Substitutions in an antibody against a ClpX-type ZB domain

The target is a ClpX-type ZB domain-containing protein from unclassified Candidatus Rokubacteria.

Target sequence: MGDADNRRPQLDVGIEALIEEMVPEALCDACLAFAFEVALDDVHAAVPRVLQASLRFTRKSSECFRCARTLELLTMR

Starting antibody Fv and first baseline, with heavy and light chains each numbered sequentially: VH: QVQLVQSGAEVKKPGASVKVSCKAFGYNFTSRGIHWVRQAPGQGLEWVGWISIRYNYTNYAQKFQGRVTMTRDTSISTAYMELSRLRSDDTAVYYCARTRRGSPPFSIWGQGTMVTVSS VL: DIQMTQSPSSVSASVGDRVTIACRASESIFKALNWYQQRPGKAPQLLIYAASKLQSGVPSRFSGSGSGTDFTLTINSLQPEDFATYYCQQDDFVRATFGGGTKLEIK

Predicted complex (target, then binder):
């Protein structure tokens, strides 16, 4: 469930793909928005959908790879 | 041994398209994405785009948006980059490169494919 | 878009010299910076990632430093095989931006 669903928003799929590629490193929501060239509000809407769609993803306190801030970042279990 | 092997050199006229292939050996092809990077003669490296093999998700550099398409065929462990409406300034060596799990990206590179666009 | 500025564009040095190459990002990228070596006619090879970590198999005479916007690659005691072009690269895993390159030539 959740993997490769063509009816899912493309941003959600892209975020899953990126997080899986970069584990154990992570990006905060603002740096995700930068990476995908979307508004921060779009990422704020997408991350809950990603978390709801798959138990493989979680939020964890960690340092953002790009901006260095320690926040609750989307990552994989 | 992990290896990326690319298709051979191509000569094209302006306005044509080119499709470069990148075949993966020695690892689970869907486990990592593929980046495409080009280098014009005597010039630096320029990122073209990325494809997630597992998710079939693509992200292209803005200057190539609308002209580049990245695809893959998992049955033969091969990624493709197609560039359309070619111009002389698209003449370059095109590389595919794989990320590895963890921090360091671009640790495995193909041998490069020379694409020459001339009238 | 992040711009990566590399300097110098070329440097001449002798075997045994110490060389430093600079890379500057147009905005802070913390440690999201990689260094590559490219020999003529070959694909680039990763040297340094996360600003300062040596890729497996890279000689210890290579080192990277910096955080934020200003980064350096240092080569101690140059060897004949080190004469190549060096690129820095900003890395957010989805998009990449390369510096213009620094050609290291034998004096």
């Amino acid at each position: 469930m959740g993997d490769a669903d063509n009816r899912r928003p493309q941003l959600d799929v892209g975020i899953e793909a990126l997080i899986e590629e970069m584990v154990p490193e992570a990006l905060c929501d603002a740096c995700l928005a930068f990476a995908f060239e979307v508004a921060l509000d779009d990422v704020h809407a997408a991350v809950p959908r990603v978390l709801q769609a798959s138990l493989r993803f979680t939020r964890k306190s960690s340092e953002c790879f790009r901006c260095a801030r320690t926040l609750e970042l989307l990552t994989m279990r | 041994q992990v290896q990326l092997v690319q298709s051979g050199a191509e000569v094209k006229k302006p306005g044509a398209s080119v499709k470069v292939s990148c075949k993966a050996f020695g690892y689970n092809f869907t486990s990592r994405g593929i980046h495409w990077v080009r280098q014009a003669p005597g010039q630096g490296l320029e990122w073209v785009g990325w494809i997630s093999i597992r998710y079939n998700y693509t992200n292209y550099a803005q200057k190539f948006q609308g002209r580049v398409t990245m695809t893959r065929d998992t049955s033969i462990s091969t990624a493709y980059m197609e560039l359309s409406r070619l111009r002389s300034d698209d003449t370059a060596v095109y590389y595919c490169a794989r990320t590895r799990r963890g921090s360091p990206p671009f640790s495995i590179w193909g041998q490069g494919t020379m694409v020459t666009v001339s009238s | 878009d992040i711009q990566m500025t590399q300097s110098p564009s070329s440097v001449s040095a002798s075997v045994g010299d110490r060389v430093t190459i600079a890379c500057r990002a147009s905005e802070s990228i913390f440690k999201a910076l990689n260094w590559y070596q490219q020999r003529p006619g070959k694909a680039p090879q990763l040297l340094i990632y996360a600003a300062s970590k040596l890729q497996s198999g890279v000689p210890s005479r290579f080192s990277g430093s910096g955080s934020g916007t200003d980064f350096t690659l240092t080569i101690n005691s140059l060897q004949p095989e080190d004469f190549a072009t060096y690129y820095c690269q900003q890395d957010d895993f989805v998009r990449a931006t390369f510096g213009g390159g620094t050609k290291l030539e034998i004096k």

Every structure and outcome here is a computer prediction, and nothing has been measured in a lab.

Does changing light aspartate 92 to glycine and light phenylalanine 93 to tyrosine cost affinity? Asp92 touches target Ala35, and Phe93 rests against target Leu18, Met22 and Phe65. No, predicted affinity is preserved, and the baseline stays. Tyr93 lies instead against target Phe34, Ala35 and Arg66, hydrogen-bonding to the last, while Gly92 makes only glancing contacts. The new interactions may offset those lost.

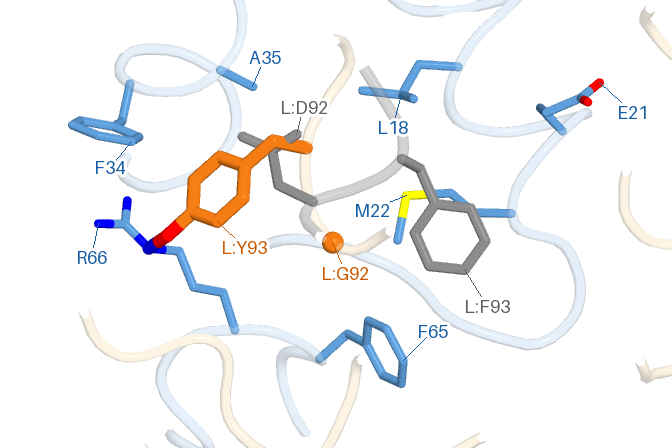
Light aspartate 92 to glycine and phenylalanine 93 to tyrosine, with old side chains gray, new ones orange, and target residues including Met22, Phe34 and Arg66 blue. In every panel, a dashed line is a polar contact in that particular model; the text follows the consensus of the predictions, so the two can differ.

Does changing light lysine 31 to tyrosine and light phenylalanine 93 to lysine make a stronger binder? Lys31 grazes target Phe65, part of the hydrophobic patch under Phe93. No, predicted binding is far weaker. The antibody cannot be placed reliably, so contacts cannot explain the loss.

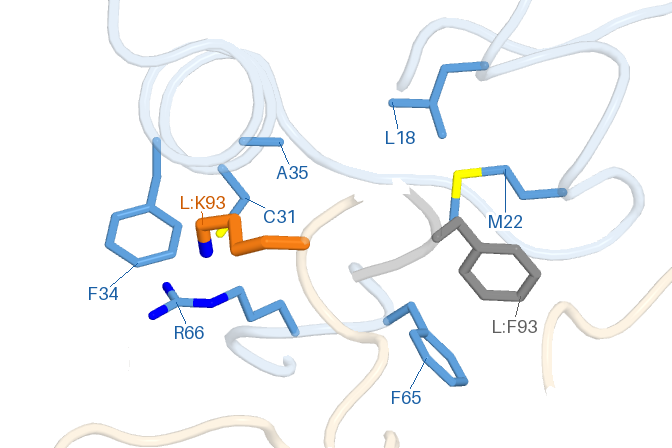
Light phenylalanine 93 to lysine, overlaid on the baseline pose near target Leu18, Met22 and Phe65.

Compared with the baseline, does changing heavy tyrosine 55 to isoleucine and light arginine 95 to glutamate improve binding? Tyr55 covers target Val13, Glu16 and Ala17 and hydrogen-bonds to target Glu20 and Arg56. Arg95 forms a salt bridge with target Glu37 and hydrogen-bonds to the target backbone at Phe34 and Ala35. No, predicted binding declines. Ile55 keeps the packing without the hydrogen bonds, and Glu95 puts a like charge beside Glu37. Either could be responsible.

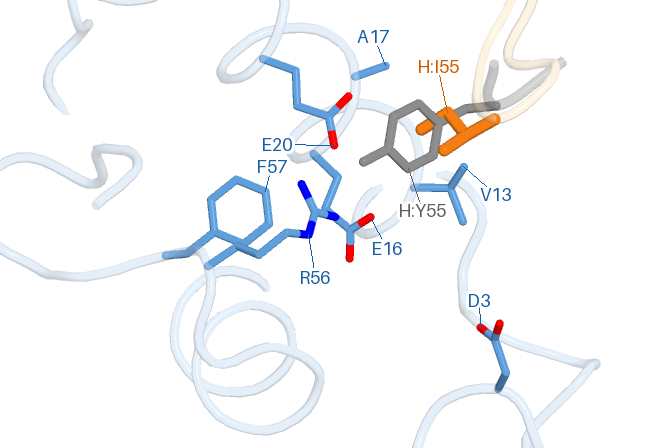
Heavy tyrosine 55 to isoleucine, with target Val13, Glu16, Glu20 and Arg56.

Does changing heavy tyrosine 57 to phenylalanine leave binding intact? Tyr57 sits against target Val13, Gly14 and Phe36. Yes, predicted binding is essentially untouched, and the baseline stays. Phe57 keeps those contacts and adds target Gln10, suggesting that the hydroxyl is dispensable.

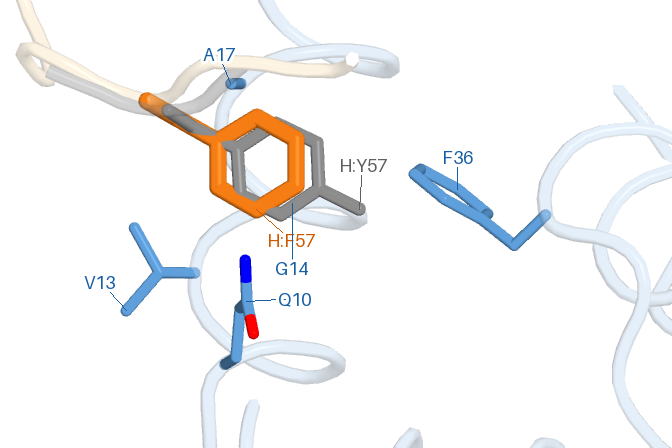
Heavy tyrosine 57 to phenylalanine, with target Gln10, Val13, Gly14 and Phe36.

Does the antibody hold on as well after changing heavy tyrosine 55 to phenylalanine and heavy tyrosine 57 to threonine? Both tyrosines lie along the target helix carrying Val13. No, it is predicted to hold on far less well. Phe55 still packs but loses its hydrogen bonds, and Thr57 reaches only Val13. Both losses probably contribute.

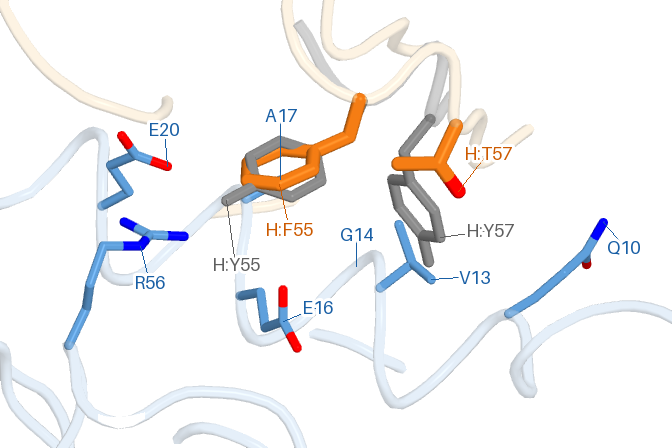
Heavy tyrosine 55 to phenylalanine and tyrosine 57 to threonine, with target Val13, Gly14, Glu20 and Arg56.

Is affinity lost on changing heavy tryptophan 50 to proline and light phenylalanine 93 to isoleucine? Trp50 touches target Ala17 and Glu21, and Phe93 meets target Leu18, Met22 and Phe65. Yes, predicted affinity falls sharply. No dependable arrangement emerges. Proline removes a broad ring and may distort the backbone, but its effect is not isolated.

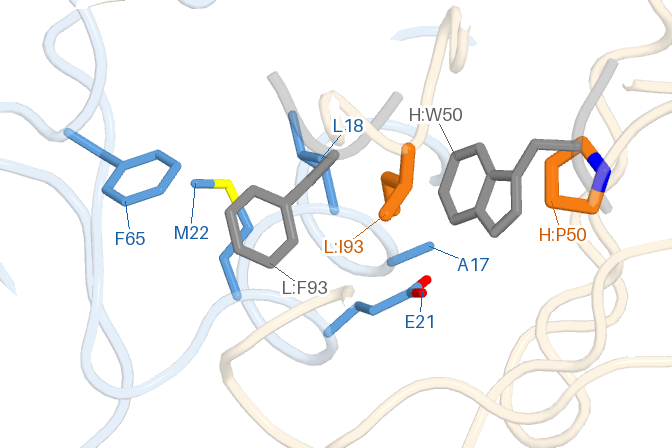
Heavy tryptophan 50 to proline and light phenylalanine 93 to isoleucine, with target Ala17, Leu18, Glu21 and Met22.

Is binding stronger after changing heavy glycine 33 to glutamate and light isoleucine 29 to leucine? The Gly33 backbone hydrogen-bonds to target Glu21, while Ile29 brushes target Phe65 and Arg66. No, it is predicted to be weaker. Leu29 remains peripheral, but Glu33 loses the hydrogen bond and presses against Glu21, so crowding and repulsion are plausible causes.

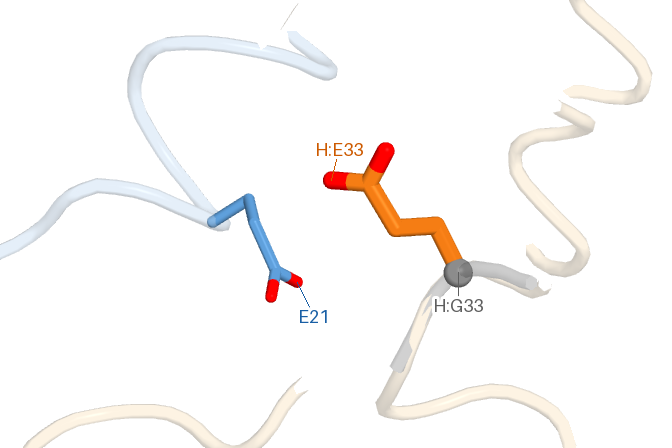
Heavy glycine 33 to glutamate, beside target Glu21.

Does changing light serine 28 to threonine and light arginine 95 to proline improve on the baseline? Ser28 skims target Arg66, and Arg95 bonds to target Phe34, Ala35 and Glu37. No, predicted binding declines greatly. The modelled placement is uncertain, but proline cannot supply arginine's charge or hydrogen bonds and may reshape the CDR-L3 loop.

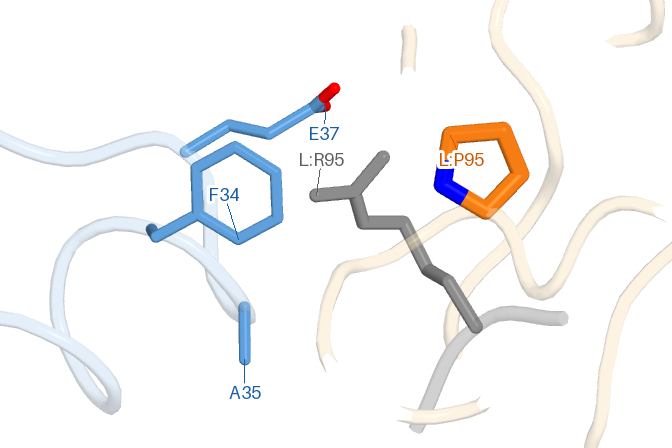
Light arginine 95 to proline, overlaid on the baseline pose near target Phe34, Ala35 and Glu37.

Is binding left intact by changing heavy glycine 33 to glutamine and heavy serine 103 to aspartate? Gly33 bonds to target Glu21, and Ser103 just reaches target Glu25. No, predicted binding is impaired. Gln33 leans on Glu21 without the backbone bond, and Asp103 has no lasting contact. Since neutral glutamine also loses that bond, side-chain bulk may be the trouble at heavy 33.

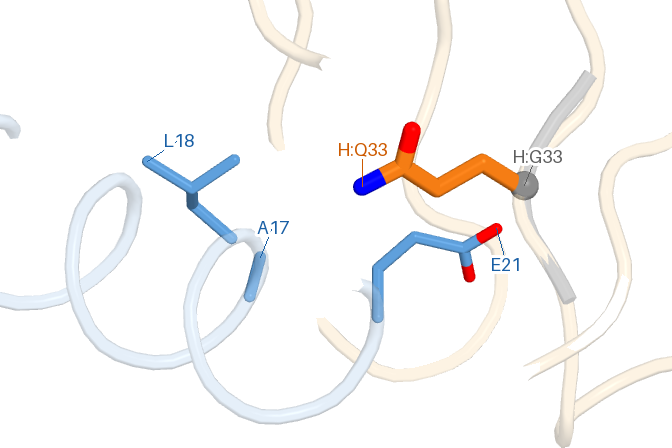
Heavy glycine 33 to glutamine, with target Ala17, Leu18 and Glu21.

Does the antibody still hold on after changing heavy serine 31 to aspartate and heavy tyrosine 57 to phenylalanine? Ser31 grazes target Glu21, and Tyr57 covers target Val13, Gly14 and Phe36. Yes, just as well in the prediction, so the baseline stays. Asp31 finds no steady partner, while Phe57 preserves the ring's packing, which appears sufficient.

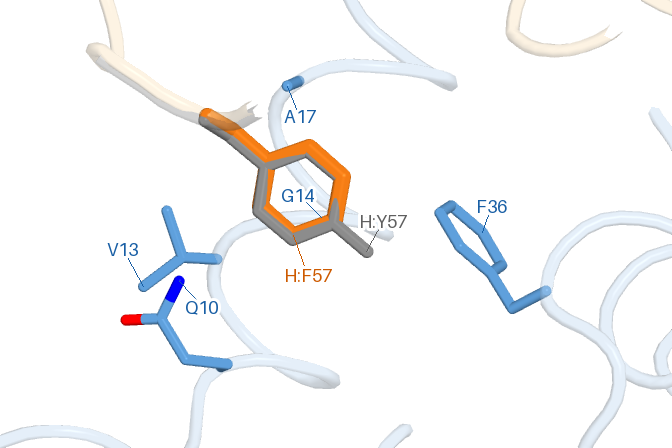
Heavy tyrosine 57 to phenylalanine, beside target Val13, Gly14 and Phe36.

Does changing light alanine 32 to arginine cost affinity? Ala32, in CDR-L1, fits against target Phe65. Yes, the predicted loss is large. Arg32 touches target Phe65 and Arg66, bringing two positive charges together, and light Ile2 loses target Phe34. Repulsion and added bulk probably unsettle this side of the interface.

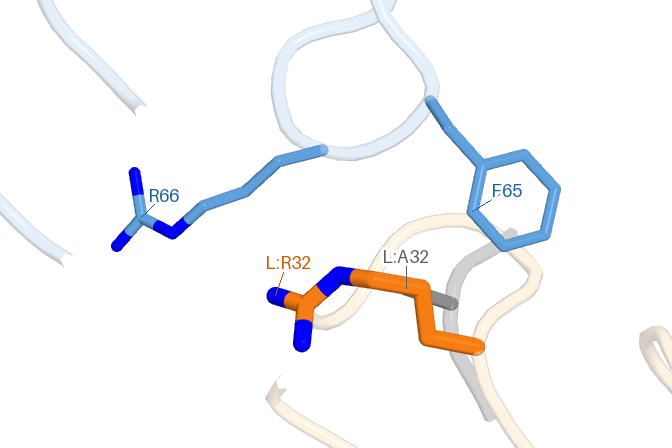
Light alanine 32 to arginine, with target Phe65 and Arg66.

Does changing heavy tyrosine 57 to asparagine and heavy glycine 102 to tyrosine give a stronger binder? Tyr57 meets target Val13, Gly14 and Phe36, and Gly102 shares a backbone hydrogen bond with target Val23. No, predicted binding is much weaker. Without a trustworthy structure, lost ring packing and crowding in CDR-H3 are only possibilities.

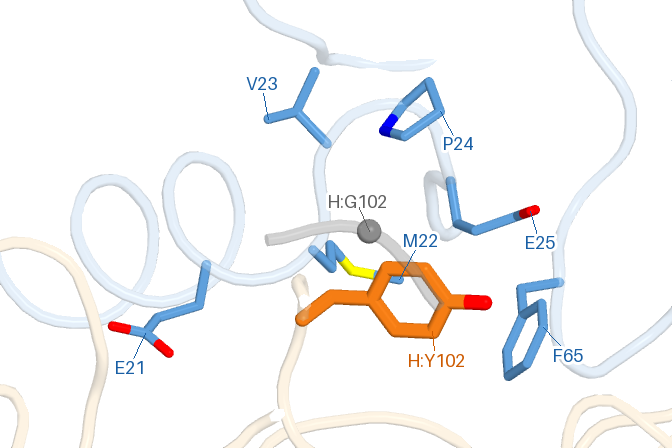
Heavy glycine 102 to tyrosine, overlaid on the baseline pose near target Met22, Val23 and Pro24.

Relative to the baseline, is binding improved by changing heavy tyrosine 57 to threonine and light arginine 95 to asparagine? Tyr57 spans target Val13, Gly14 and Phe36, while Arg95 holds target Phe34, Ala35 and Glu37. No, predicted binding declines steeply. Thr57 retains only Val13, and Asn95 scarcely reaches Ala35. Both seem too short to replace the original interactions.

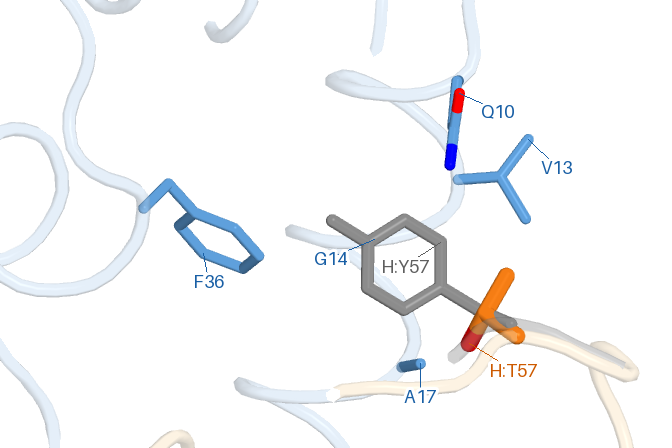
Heavy tyrosine 57 to threonine, with target Val13, Gly14 and Phe36.

Does changing heavy tyrosine 57 to asparagine and light phenylalanine 93 to tryptophan leave binding intact? Tyr57 contacts target Val13, Gly14 and Phe36, and Phe93 contacts target Leu18, Met22 and Phe65. No, predicted binding is severely impaired. Trp93 keeps the same partners while Asn57 keeps only Val13, making the missing heavy-chain ring the likelier cause.

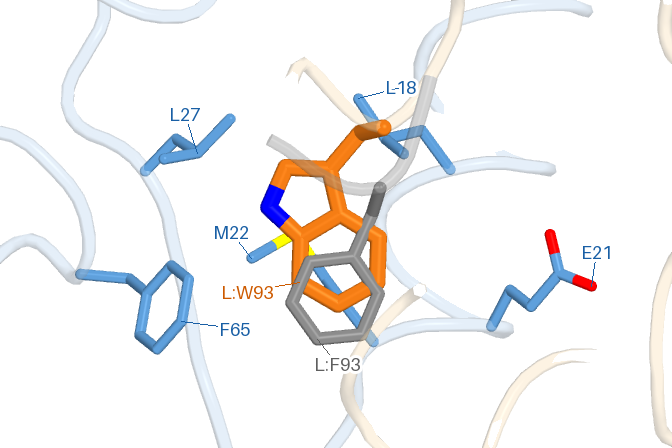
Light phenylalanine 93 to tryptophan, with target Leu18, Met22 and Phe65.

Does the antibody hold on as before after changing light phenylalanine 30 to tyrosine? Phe30 lies across target Glu63, Arg66, Cys67 and Ala68, with a backbone hydrogen bond to Arg66. Yes, it is predicted to hold about as well, and the baseline stays. Tyr30 keeps that bond and adds one to Glu63, perhaps balancing lost packing against Arg66 and Cys67.

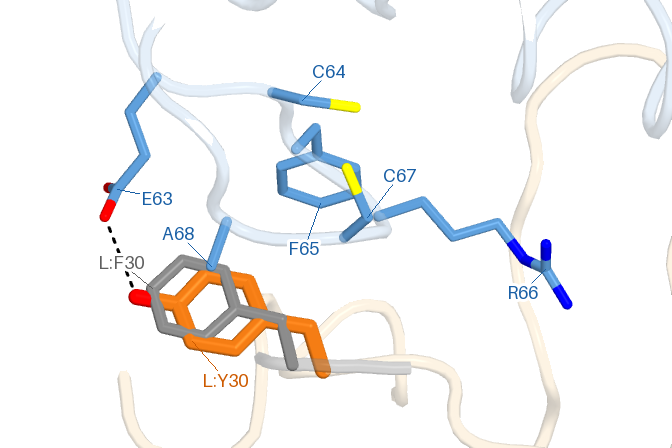
Light phenylalanine 30 to tyrosine, with target Glu63, Arg66, Cys67 and Ala68.

Is affinity lost on changing heavy arginine 54 to lysine and heavy asparagine 56 to aspartate? Arg54 forms a salt bridge with target Glu20, while Asn56 has no regular target contact. No, predicted affinity rises, and both substitutions enter the baseline. Lys54 keeps the bridge, though it sits near positively charged target Arg56, and heavy Asp56 still lacks a partner. Contacts elsewhere are both gained and lost, leaving no clear explanation.

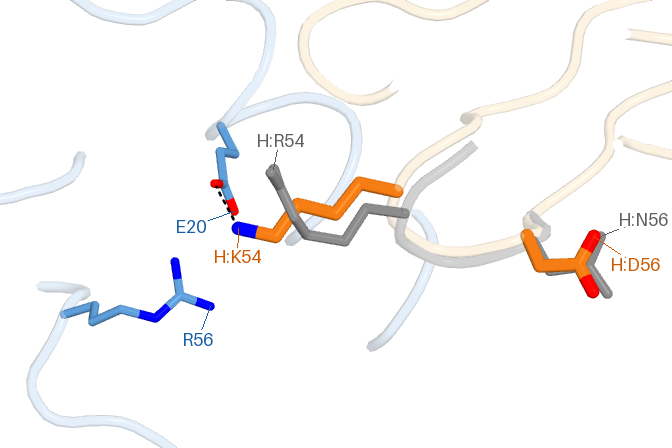
Heavy arginine 54 to lysine and asparagine 56 to aspartate, with target Glu20 and Arg56.

Does changing light phenylalanine 93 to arginine make a stronger binder? In this baseline, Phe93 touches target Leu18, Met22, Leu27 and Phe65. Yes, predicted binding is stronger, and the substitution is carried forward. Arg93 leaves that patch to lie against target Phe34 and Glu37, hydrogen-bonding to the Phe34 backbone, while heavy Trp50 picks up target Ala17 and Leu18. These gains apparently outweigh the nearby positive charge of target Arg66.

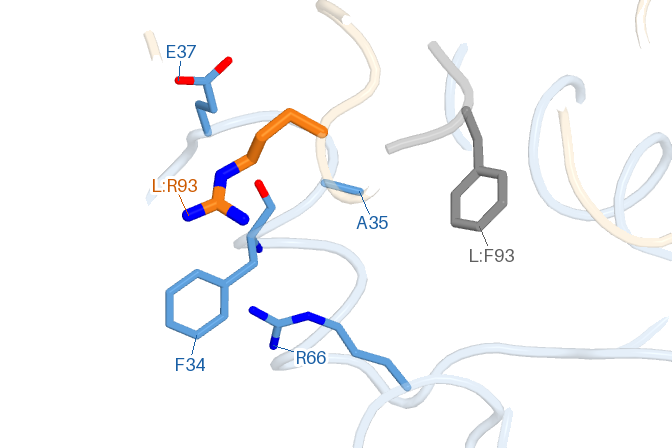
Light phenylalanine 93 to arginine, with the earlier antibody overlaid on the new pose near target Phe34, Glu37 and Arg66.

Compared with this baseline, does changing heavy proline 104 to glutamine and light aspartate 92 to alanine improve binding? Pro104 has no steady target contact, and Asp92 now forms a salt bridge with target Arg66. Yes, predicted binding improves, and both are kept. Gln104 reaches target Leu18, Ala92 meets target Phe34, and light Asp91 takes over the bridge to Arg66. Adding packing while retaining a charge pair may explain the gain, though neither substitution can be credited alone.

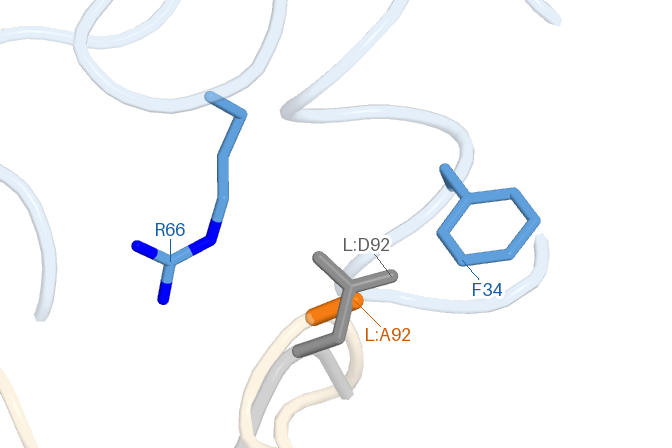
Light aspartate 92 to alanine, with target Phe34 and Arg66.

The best design overall carries heavy Lys54, Asp56 and Gln104 with light Ala92 and Arg93. It is predicted to bind far better than the starting antibody, and its interface is modelled with confidence.

Its sequence: VH: QVQLVQSGAEVKKPGASVKVSCKAFGYNFTSRGIHWVRQAPGQGLEWVGWISIKYDYTNYAQKFQGRVTMTRDTSISTAYMELSRLRSDDTAVYYCARTRRGSQPFSIWGQGTMVTVSS VL: DIQMTQSPSSVSASVGDRVTIACRASESIFKALNWYQQRPGKAPQLLIYAASKLQSGVPSRFSGSGSGTDFTLTINSLQPEDFATYYCQQDARVRATFGGGTKLEIK

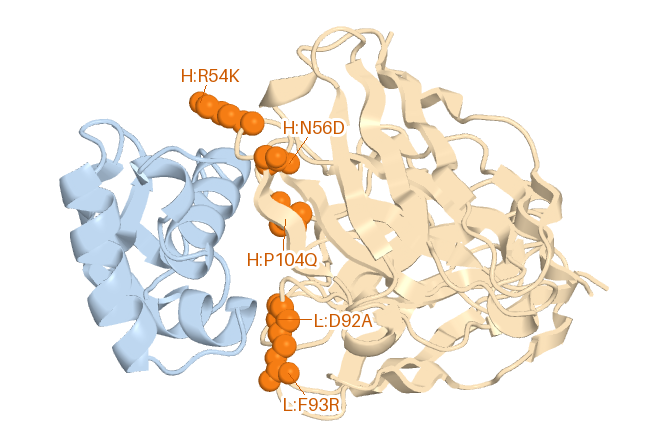
The whole final complex, with the target pale blue, the antibody pale orange, and side chains that differ from the start as orange spheres.

What does this target want from a binder? Along the target helix from Val13 to Glu21, the predictions favor aromatic packing from heavy Trp50, Tyr55 and Tyr57. The evidence is clearest at heavy 57, where tyrosine and phenylalanine both serve and every variant with a small polar residue fares far worse, though always alongside another substitution. The helix's acidic residues suit polar partners: the heavy Tyr55 hydroxyl and a positive charge at heavy 54 for target Glu20, and the heavy Gly33 backbone for target Glu21.

Around target Phe34 to Glu37, the predictions favor arginine at light 93, which in the best design forms a salt bridge with Glu37, flanked by the small hydrophobic light Ala92 and Val94. Ala92 is supported together with heavy Gln104, which touches target Leu18. The target loop around Arg66 suits an aromatic ring at light 30, a small residue at light 32 and a nearby acid such as light Asp91.

The predictions disfavor arginine at light 32. On the less direct evidence of paired substitutions, they also disfavor long side chains at heavy 33, proline at heavy 50, and replacing heavy Tyr55 or light Arg95. Charge alone is a poor guide at light 93, since the variant with lysine there, which also carries light Tyr31, fares far worse.